The target is the cyanophage baseplate Pam3 plug gp18 domain-containing protein, possibly one domain of it.

Target sequence: MRDIPLEPIPNQSLSVTIGDNRWDITVKWCGSVMAVDLKLNDLPILQGQRVVAGSDVIPYEHLQAAGNFFFITENDDLPYWEAFGDTQRMVYLTPEELANGIQP

Starting minibinder: GSKYKYRSRLIKAGDEWILIISSEPDEDGFEIEQKFSFPDADEQGAAKTKEEFFKGFLKHKKKLEKNFNIEIDEEKIKKVLEN

Modelled complex:
């Protein structure tokens, strides 16, 4: 699995290239919860997906053929931008890691 | 810890100013490009004026320099925004 560096700011966008795939990720604060917009190779796959700790960012099995992302927090805390880079981080898992049952 | 070597650049995309911090590919071809539009304190999408952008940039400058291990030339940013 690979760390995706997030800054402790309410809203950020990043592009991540992994092999032949380019991901465009927006992580944004919605007033009570973080949400994610996600594109894979210019194809939007998530818009405004609310995220919680320990859950897949892409919640649909058929949409994770190129991998998935997870938020890691302490004490089951909700993802919250002030904690990014300190106690909270986002990680990427490959399709192979997901198929082998690897969990963050 | 970040193991990537980063560079910064400022662009204008439509009506938005964007600070881009990007890495070179590592040995596995992994690369990251992060985009910062420095919203106001109320979590608005992007700064709508160059004044709002510069204020937000100054607020985050030190954290960004530390986190990405770079130096961002504040005067160069200001000159680009003024043109």
């Amino acid at each position: 699995m690979r760390d995706i560096p997030l800054e402790p700011i309410p809203n950020q966008s990043l592009s991540v290239t992994i092999g032949d795939n380019r991901w465009d990720i927006t992580v944004k604060w919605c007033g009570s919860v973080m949400a994610v917009d996600l594109k894979l190779n210019d194809l939007p796959i998530l818009q405004g997906q609310r995220v919680v700790a320990g859950s897949d960012v892409i919640p649909y099995e058929h949409l994770q053929a190129a991998g998935n992302f997870f938020f890691i927090t302490e004490n089951d805390d909700l993802p919250y931008w002030e904690a990014f880079g300190d106690t909270q981080r986002m990680v990427y898992l490959t399709p192979e890691e997901l198929a082998n049952g690897i969990q963050p | 810890g970040s193991k990537y070597k980063y560079r910064s650049r400022l662009i204008k995309a439509g009506d938005e100013w964007i600070l881009i911090i990007s890495s070179e590919p590592d040995e596995d071809g992994f690369e990251i490009e992060q985009k910062f539009s420095f919203p106001d304190a109320d979590e608005q999408g992007a700064a709508k004026t160059k004044e709002e952008f510069f204020k937000g940039f100054l607020k985050h400058k030190k954290k960004l320099e530390k986190n990405f291990n770079i130096e961002i030339d504040e005067e160069k940013i200001k000159k680009v925004l003024e043109n």

All structures and binding outcomes here are computer predictions, not measurements.

Round 1 mutates the binder's Glu33 to Lys, Lys35 to Thr and Lys63 to Ala. On strand 3, Glu33 pairs backbones with target Ser15 and Lys35 grazes target Ser13, while Lys63 on the helix brushes target Glu7 and Pro8. The variant is a poorer predicted binder than the start. It has no reliable pose, and no single mutation can be blamed.

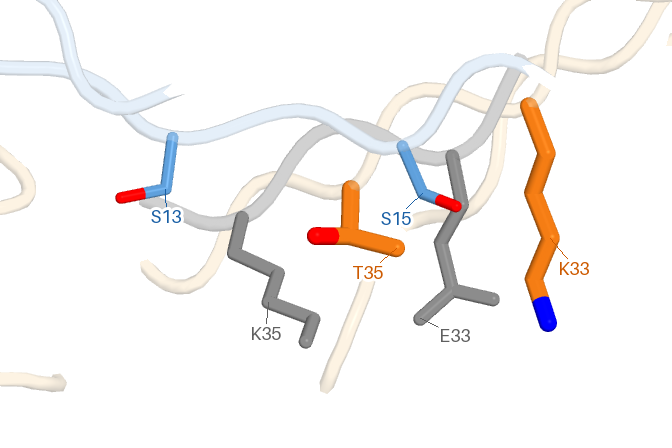
Glu33 to Lys and Lys35 to Thr near target Ser13 and Ser15, with old side chains gray, new ones orange and target residues blue. In every panel, a dashed line is a polar contact in that particular model; the text counts only contacts that most of the models share.

Round 2 tries Tyr4 to Arg, Gln34 to Asn and Lys35 to Phe. Loop residue Tyr4 skims target Arg2 and Asp3, and Lys35 skims target Ser13. Gln34 hydrogen-bonds to the target's Gln12 and Pro5 backbone and rests against its Leu14. The set is predicted to be damaging, and no trustworthy complex emerges to explain why.

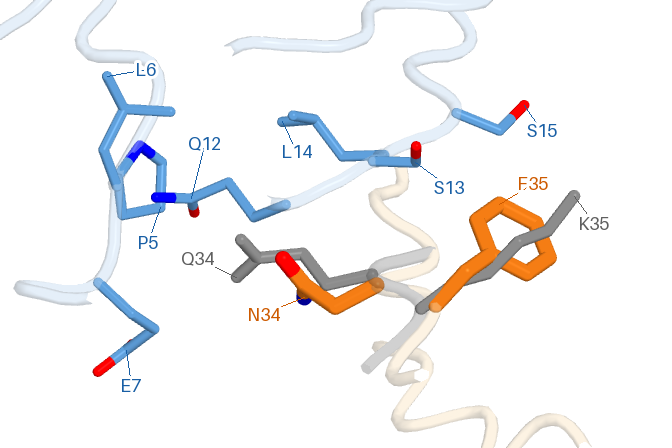
Gln34 to Asn and Lys35 to Phe near target Pro5, Gln12, Ser13 and Leu14.

Round 3 changes Leu64 to Thr, where the helix leans on target Glu7. This is predicted to destabilize the complex, so the starting design stays. The pose becomes uncertain, perhaps because threonine is shorter and suits helices less well.

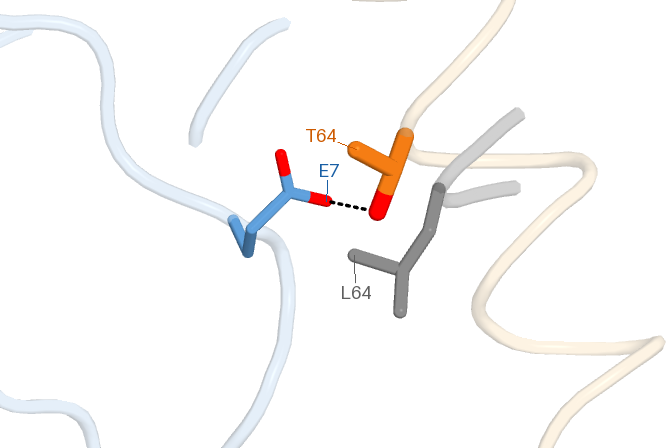
Leu64 to Thr beside target Glu7.

Round 4 mutates Asn67 to Asp, at a helix position that touches and hydrogen-bonds to target Glu7. The result is a better predicted binder and becomes the best design so far. Asp67 still touches the glutamate but trades the hydrogen bond for a nearby like charge, so the contacts don't explain the gain.

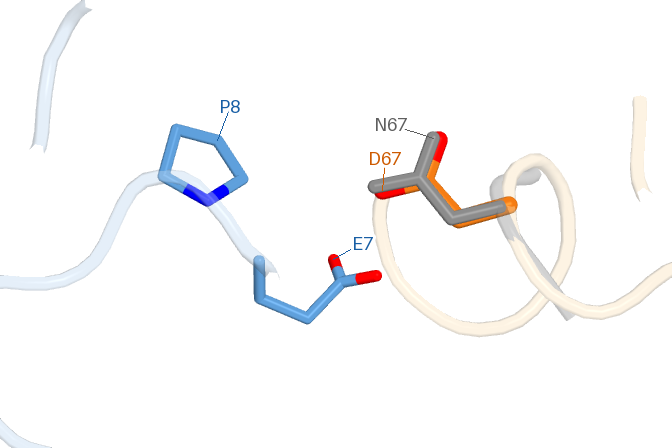
Asn67 to Asp beside target Glu7 and Pro8.

Round 5 takes Glu33 to Tyr, where the backbone pairs with target Ser15. It is predicted to be harmful and is dropped. The pairing survives, and binder Lys35 even gains a hydrogen bond to that serine, which suggests the cost lies in the side chain's charge or bulk.

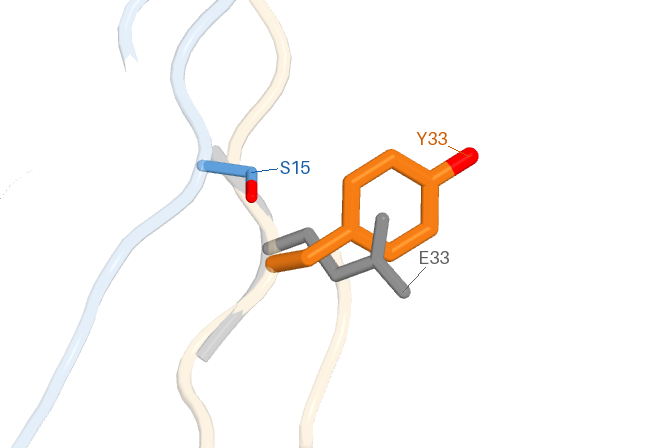
Glu33 to Tyr opposite target Ser15.

Round 6 combines Phe30 to Leu, Glu31 to Tyr and Leu64 to Ala. Loop residue Phe30 nestles among target Arg2, Ile4, Val16 and Ile18, Glu31 pairs backbones with target Thr17, and Leu64 meets target Glu7. This is a far poorer predicted binder than the best design so far. It has no dependable pose, and shrinking two hydrophobic side chains may contribute.

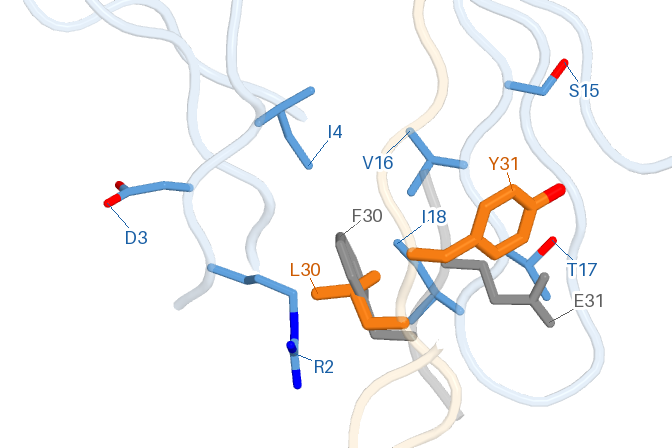
Phe30 to Leu and Glu31 to Tyr, laid onto the earlier design's pose, near target Ile4, Val16, Thr17 and Ile18.

Round 7 makes Asp28 to Trp, Glu31 to Asn and Gln34 to Phe. Loop residue Asp28 forms a salt bridge with target Arg2, Glu31 pairs with target Thr17, and Gln34 bonds to target Pro5 and Gln12. Together they are predicted to be severely damaging. The binder cannot be placed reliably, possibly because the aromatic replacements cannot reproduce the salt bridge and amide hydrogen bonds.

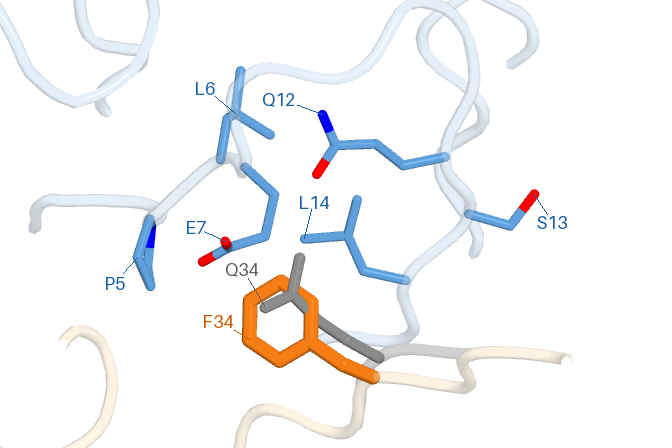
Gln34 to Phe near target Pro5, Gln12 and Leu14.

Round 8 changes Tyr4 to Lys, at a position just grazing target Arg2. The mutation is predicted to be tolerated, without benefit, and is not kept. Lysine makes no lasting target contact, and there was probably little to lose.

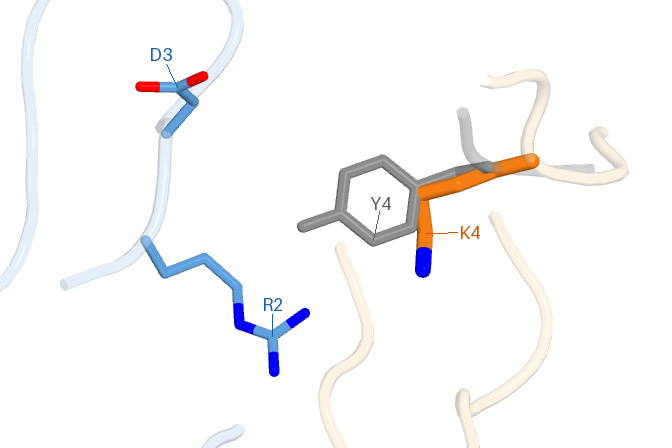
Tyr4 to Lys near target Arg2 and Asp3.

Round 9 brings Lys35 to Arg, Asp42 to Lys and Lys48 to Pro. Lys35 now pairs backbones with target Ser13, while the other two sit in loops without steady target contact. The trio is predicted to be advantageous and is carried forward. Arg35 keeps the pairing, hydrogen-bonds to target Ser13 and Ser15, lies against target Leu14 and forms a salt bridge with target Asp24, despite target Arg22 nearby. Its guanidinium group, able to serve several partners, is a plausible cause, though the loop mutations, still out of contact, could also matter.

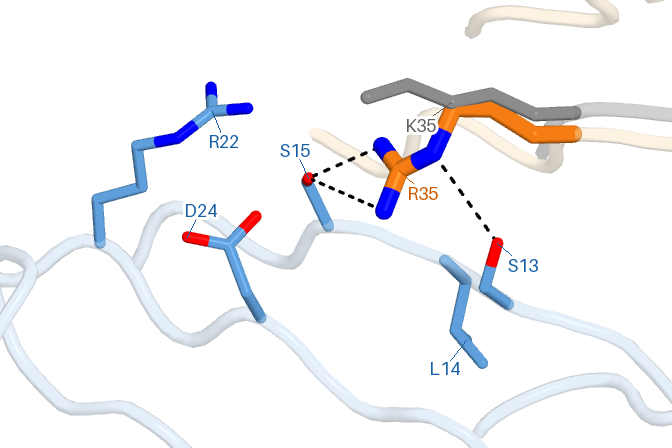
Lys35 to Arg with target Ser13, Leu14, Ser15, Arg22 and Asp24.

Round 10 repeats Glu33 to Tyr on this new background, still opposite target Ser15. It is predicted to destabilize the complex greatly. Backbone pairing again holds, and binder Phe30 and Phe68 gain contacts with target Tyr92 and Pro5, respectively. One guess is that the glutamate's charge eases the proximity of binder Arg35 and target Arg22.

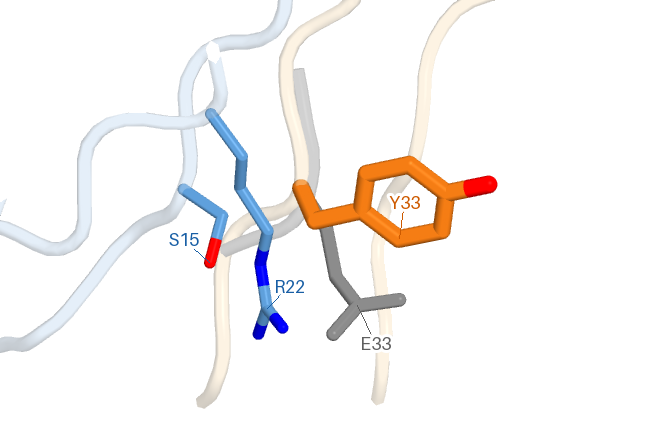
Glu33 to Tyr near target Ser15 and Arg22.

Round 11 tries Phe30 to Tyr, Arg35 to Trp and Leu64 to Glu. Phe30 covers the patch around target Val16, Arg35 reaches the target's serines and Asp24, and Leu64 touches target Glu7. A much poorer predicted binder results, with no credible pose. Any of the three could hurt, through a hydroxyl in a greasy patch, a lost salt bridge or an acid beside an acid.

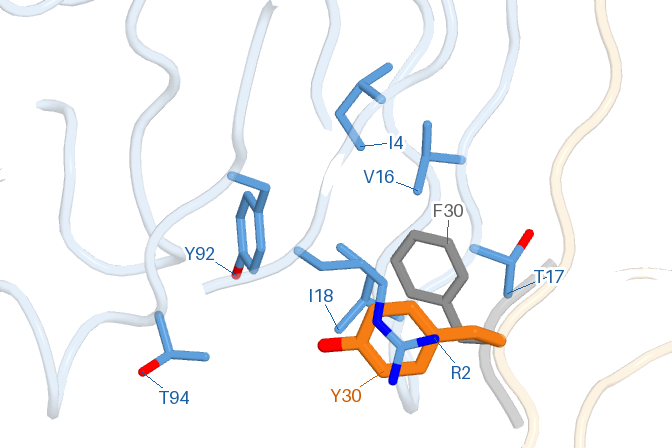
Phe30 to Tyr among target Arg2, Ile4, Val16 and Ile18.

Round 12 shortens two strand residues, Ile32 to Val and Gln34 to Asn. Ile32 sits against target Pro5, while Gln34 bonds to that proline's backbone and touches target Leu14. The pair is predicted to be helpful and is kept. Both proline contacts persist and binder Phe68 joins them, although Asn34 leaves the leucine and binder Tyr4 loses a hydrogen bond to target Arg2. Smaller side chains may let the helix settle closer. Asn34 also appeared in round 2, so a losing combination need not rule out each member.

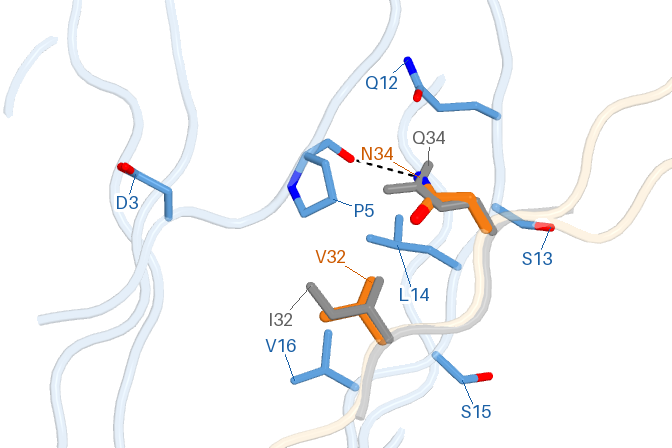
Gln34 to Asn and Ile32 to Val near target Pro5, Leu14 and Val16.

Round 13 mutates Phe36 to Arg, replacing a strand 3 ring that lies on target Glu7 and Ile9. Predicted binding is about unchanged, and Phe36 stays. Arginine only brushes the target. Binder Val32 gains contact with target Val16, perhaps offsetting lost hydrogen bonds to target Pro5 and Ser13 and lost packing against target Pro8.

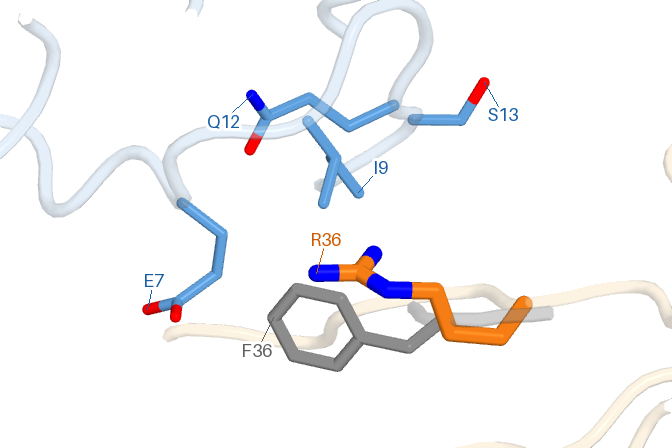
Phe36 to Arg near target Glu7, Ile9, Gln12 and Ser13.

Round 14 combines Lys3 to Pro, Leu10 to Val and Asp40 to Ser. Lys3 sits near the like-charged target Arg2, Leu10 on strand 1 has no steady target contact, and loop residue Asp40 skims target Ile9, Pro10 and Asn11. The set is predicted to stabilize the complex and is adopted. The new residues hardly meet the target, but binder Arg35 bonds to the backbone of target Leu14, binder Phe36 reaches target Gln12, and binder His60 meets target Ile9. Relief of charge repulsion or a subtle reseating could be responsible.

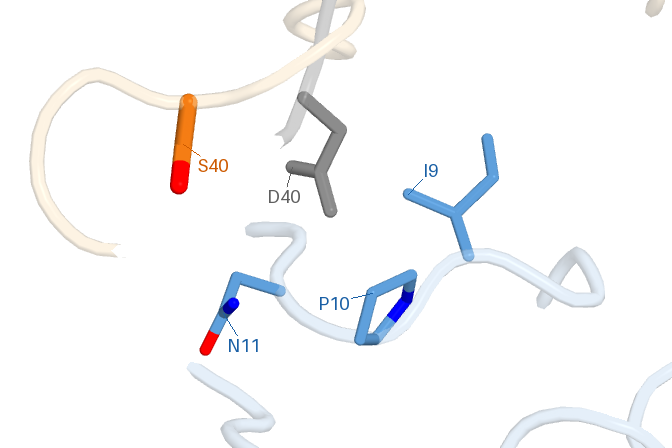
Asp40 to Ser near target Ile9, Pro10 and Asn11.

Round 15 changes Phe38 to Tyr, in a loop resting on target Ile9. This is predicted to be harmless but no better, so it is not kept. Tyr38 only grazes the isoleucine and binder His60 loses it, suggesting some slack in this patch.

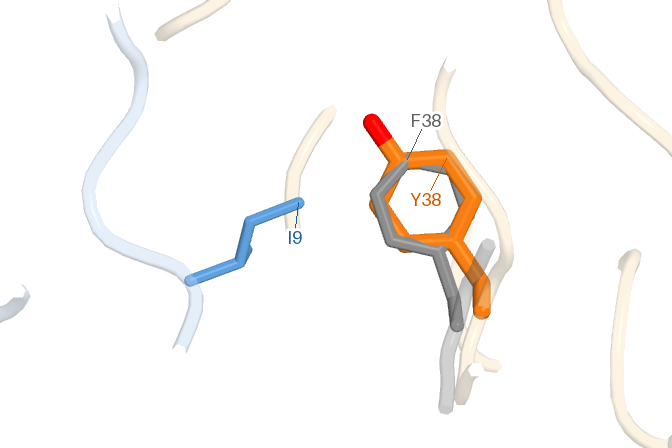
Phe38 to Tyr beside target Ile9.

Round 16 makes Ser2 to Thr, Phe30 to Leu and Glu33 to Val. Ser2 has no lasting target contact, Phe30 touches target Arg2, Val16 and Ile18, and Glu33 pairs with target Ser15. The combination is predicted to be very harmful and gives no reliable pose. Positions 30 and 33 are the likelier culprits, since both changed in earlier losses.

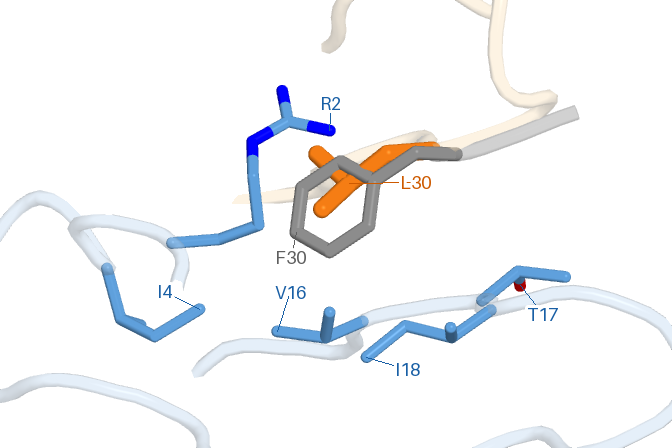
Phe30 to Leu among target Arg2, Ile4, Val16 and Ile18.

Round 17 mutates Tyr4 to Leu, where the tyrosine currently hydrogen-bonds to target Arg2. This gives a better predicted binder and is kept. Leucine makes no steady target contact, but binder Glu31 settles against target Thr17 and binder Lys42 bonds to the backbone of target Trp29. The effect looks indirect, and may depend on leucine or the background, since lysine here made no difference earlier.

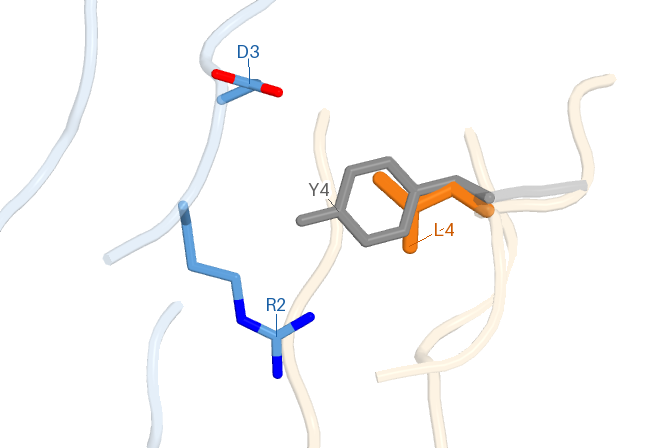
Tyr4 to Leu near target Arg2 and Asp3.

The round 17 design is the best overall and a far better predicted binder than the start. It carries Pro3, Leu4, Val10, Val32, Asn34, Arg35, Ser40, Lys42, Pro48 and Asp67.

Final sequence: GSPLKYRSRVIKAGDEWILIISSEPDEDGFEVENRFSFPSAKEQGAAPTKEEFFKGFLKHKKKLEKDFNIEIDEEKIKKVLEN

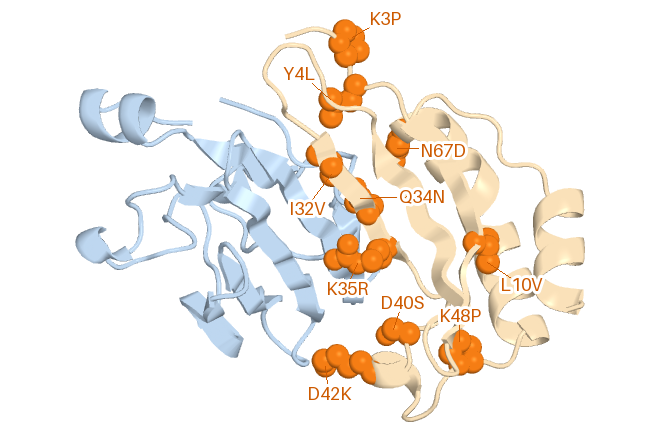
The final complex, with the target pale blue, the binder pale orange and side chains that differ from the start as orange spheres.

The predictions favor a binder strand whose positions 31, 33 and 35 pair backbones with target Thr17, Ser15 and Ser13. Along it they prefer glutamate at 33, arginine at 35, and the compact pair Val32 and Asn34 against target Pro5. Beside the strand, the favored design keeps acids at 26 and 28 for target Arg2 and phenylalanine at 30 for target Ile4, Val16 and Ile18, though none was tested alone. On the helix facing target Glu7, leucine is preferred at 64 and, unexpectedly, aspartate at 67. Binder positions 36 and 38 look more forgiving, and 4 needs no direct contact. The clearest things to avoid are tyrosine at 33 and threonine at 64, while every combination replacing Phe30 is also predicted to bind far more poorly.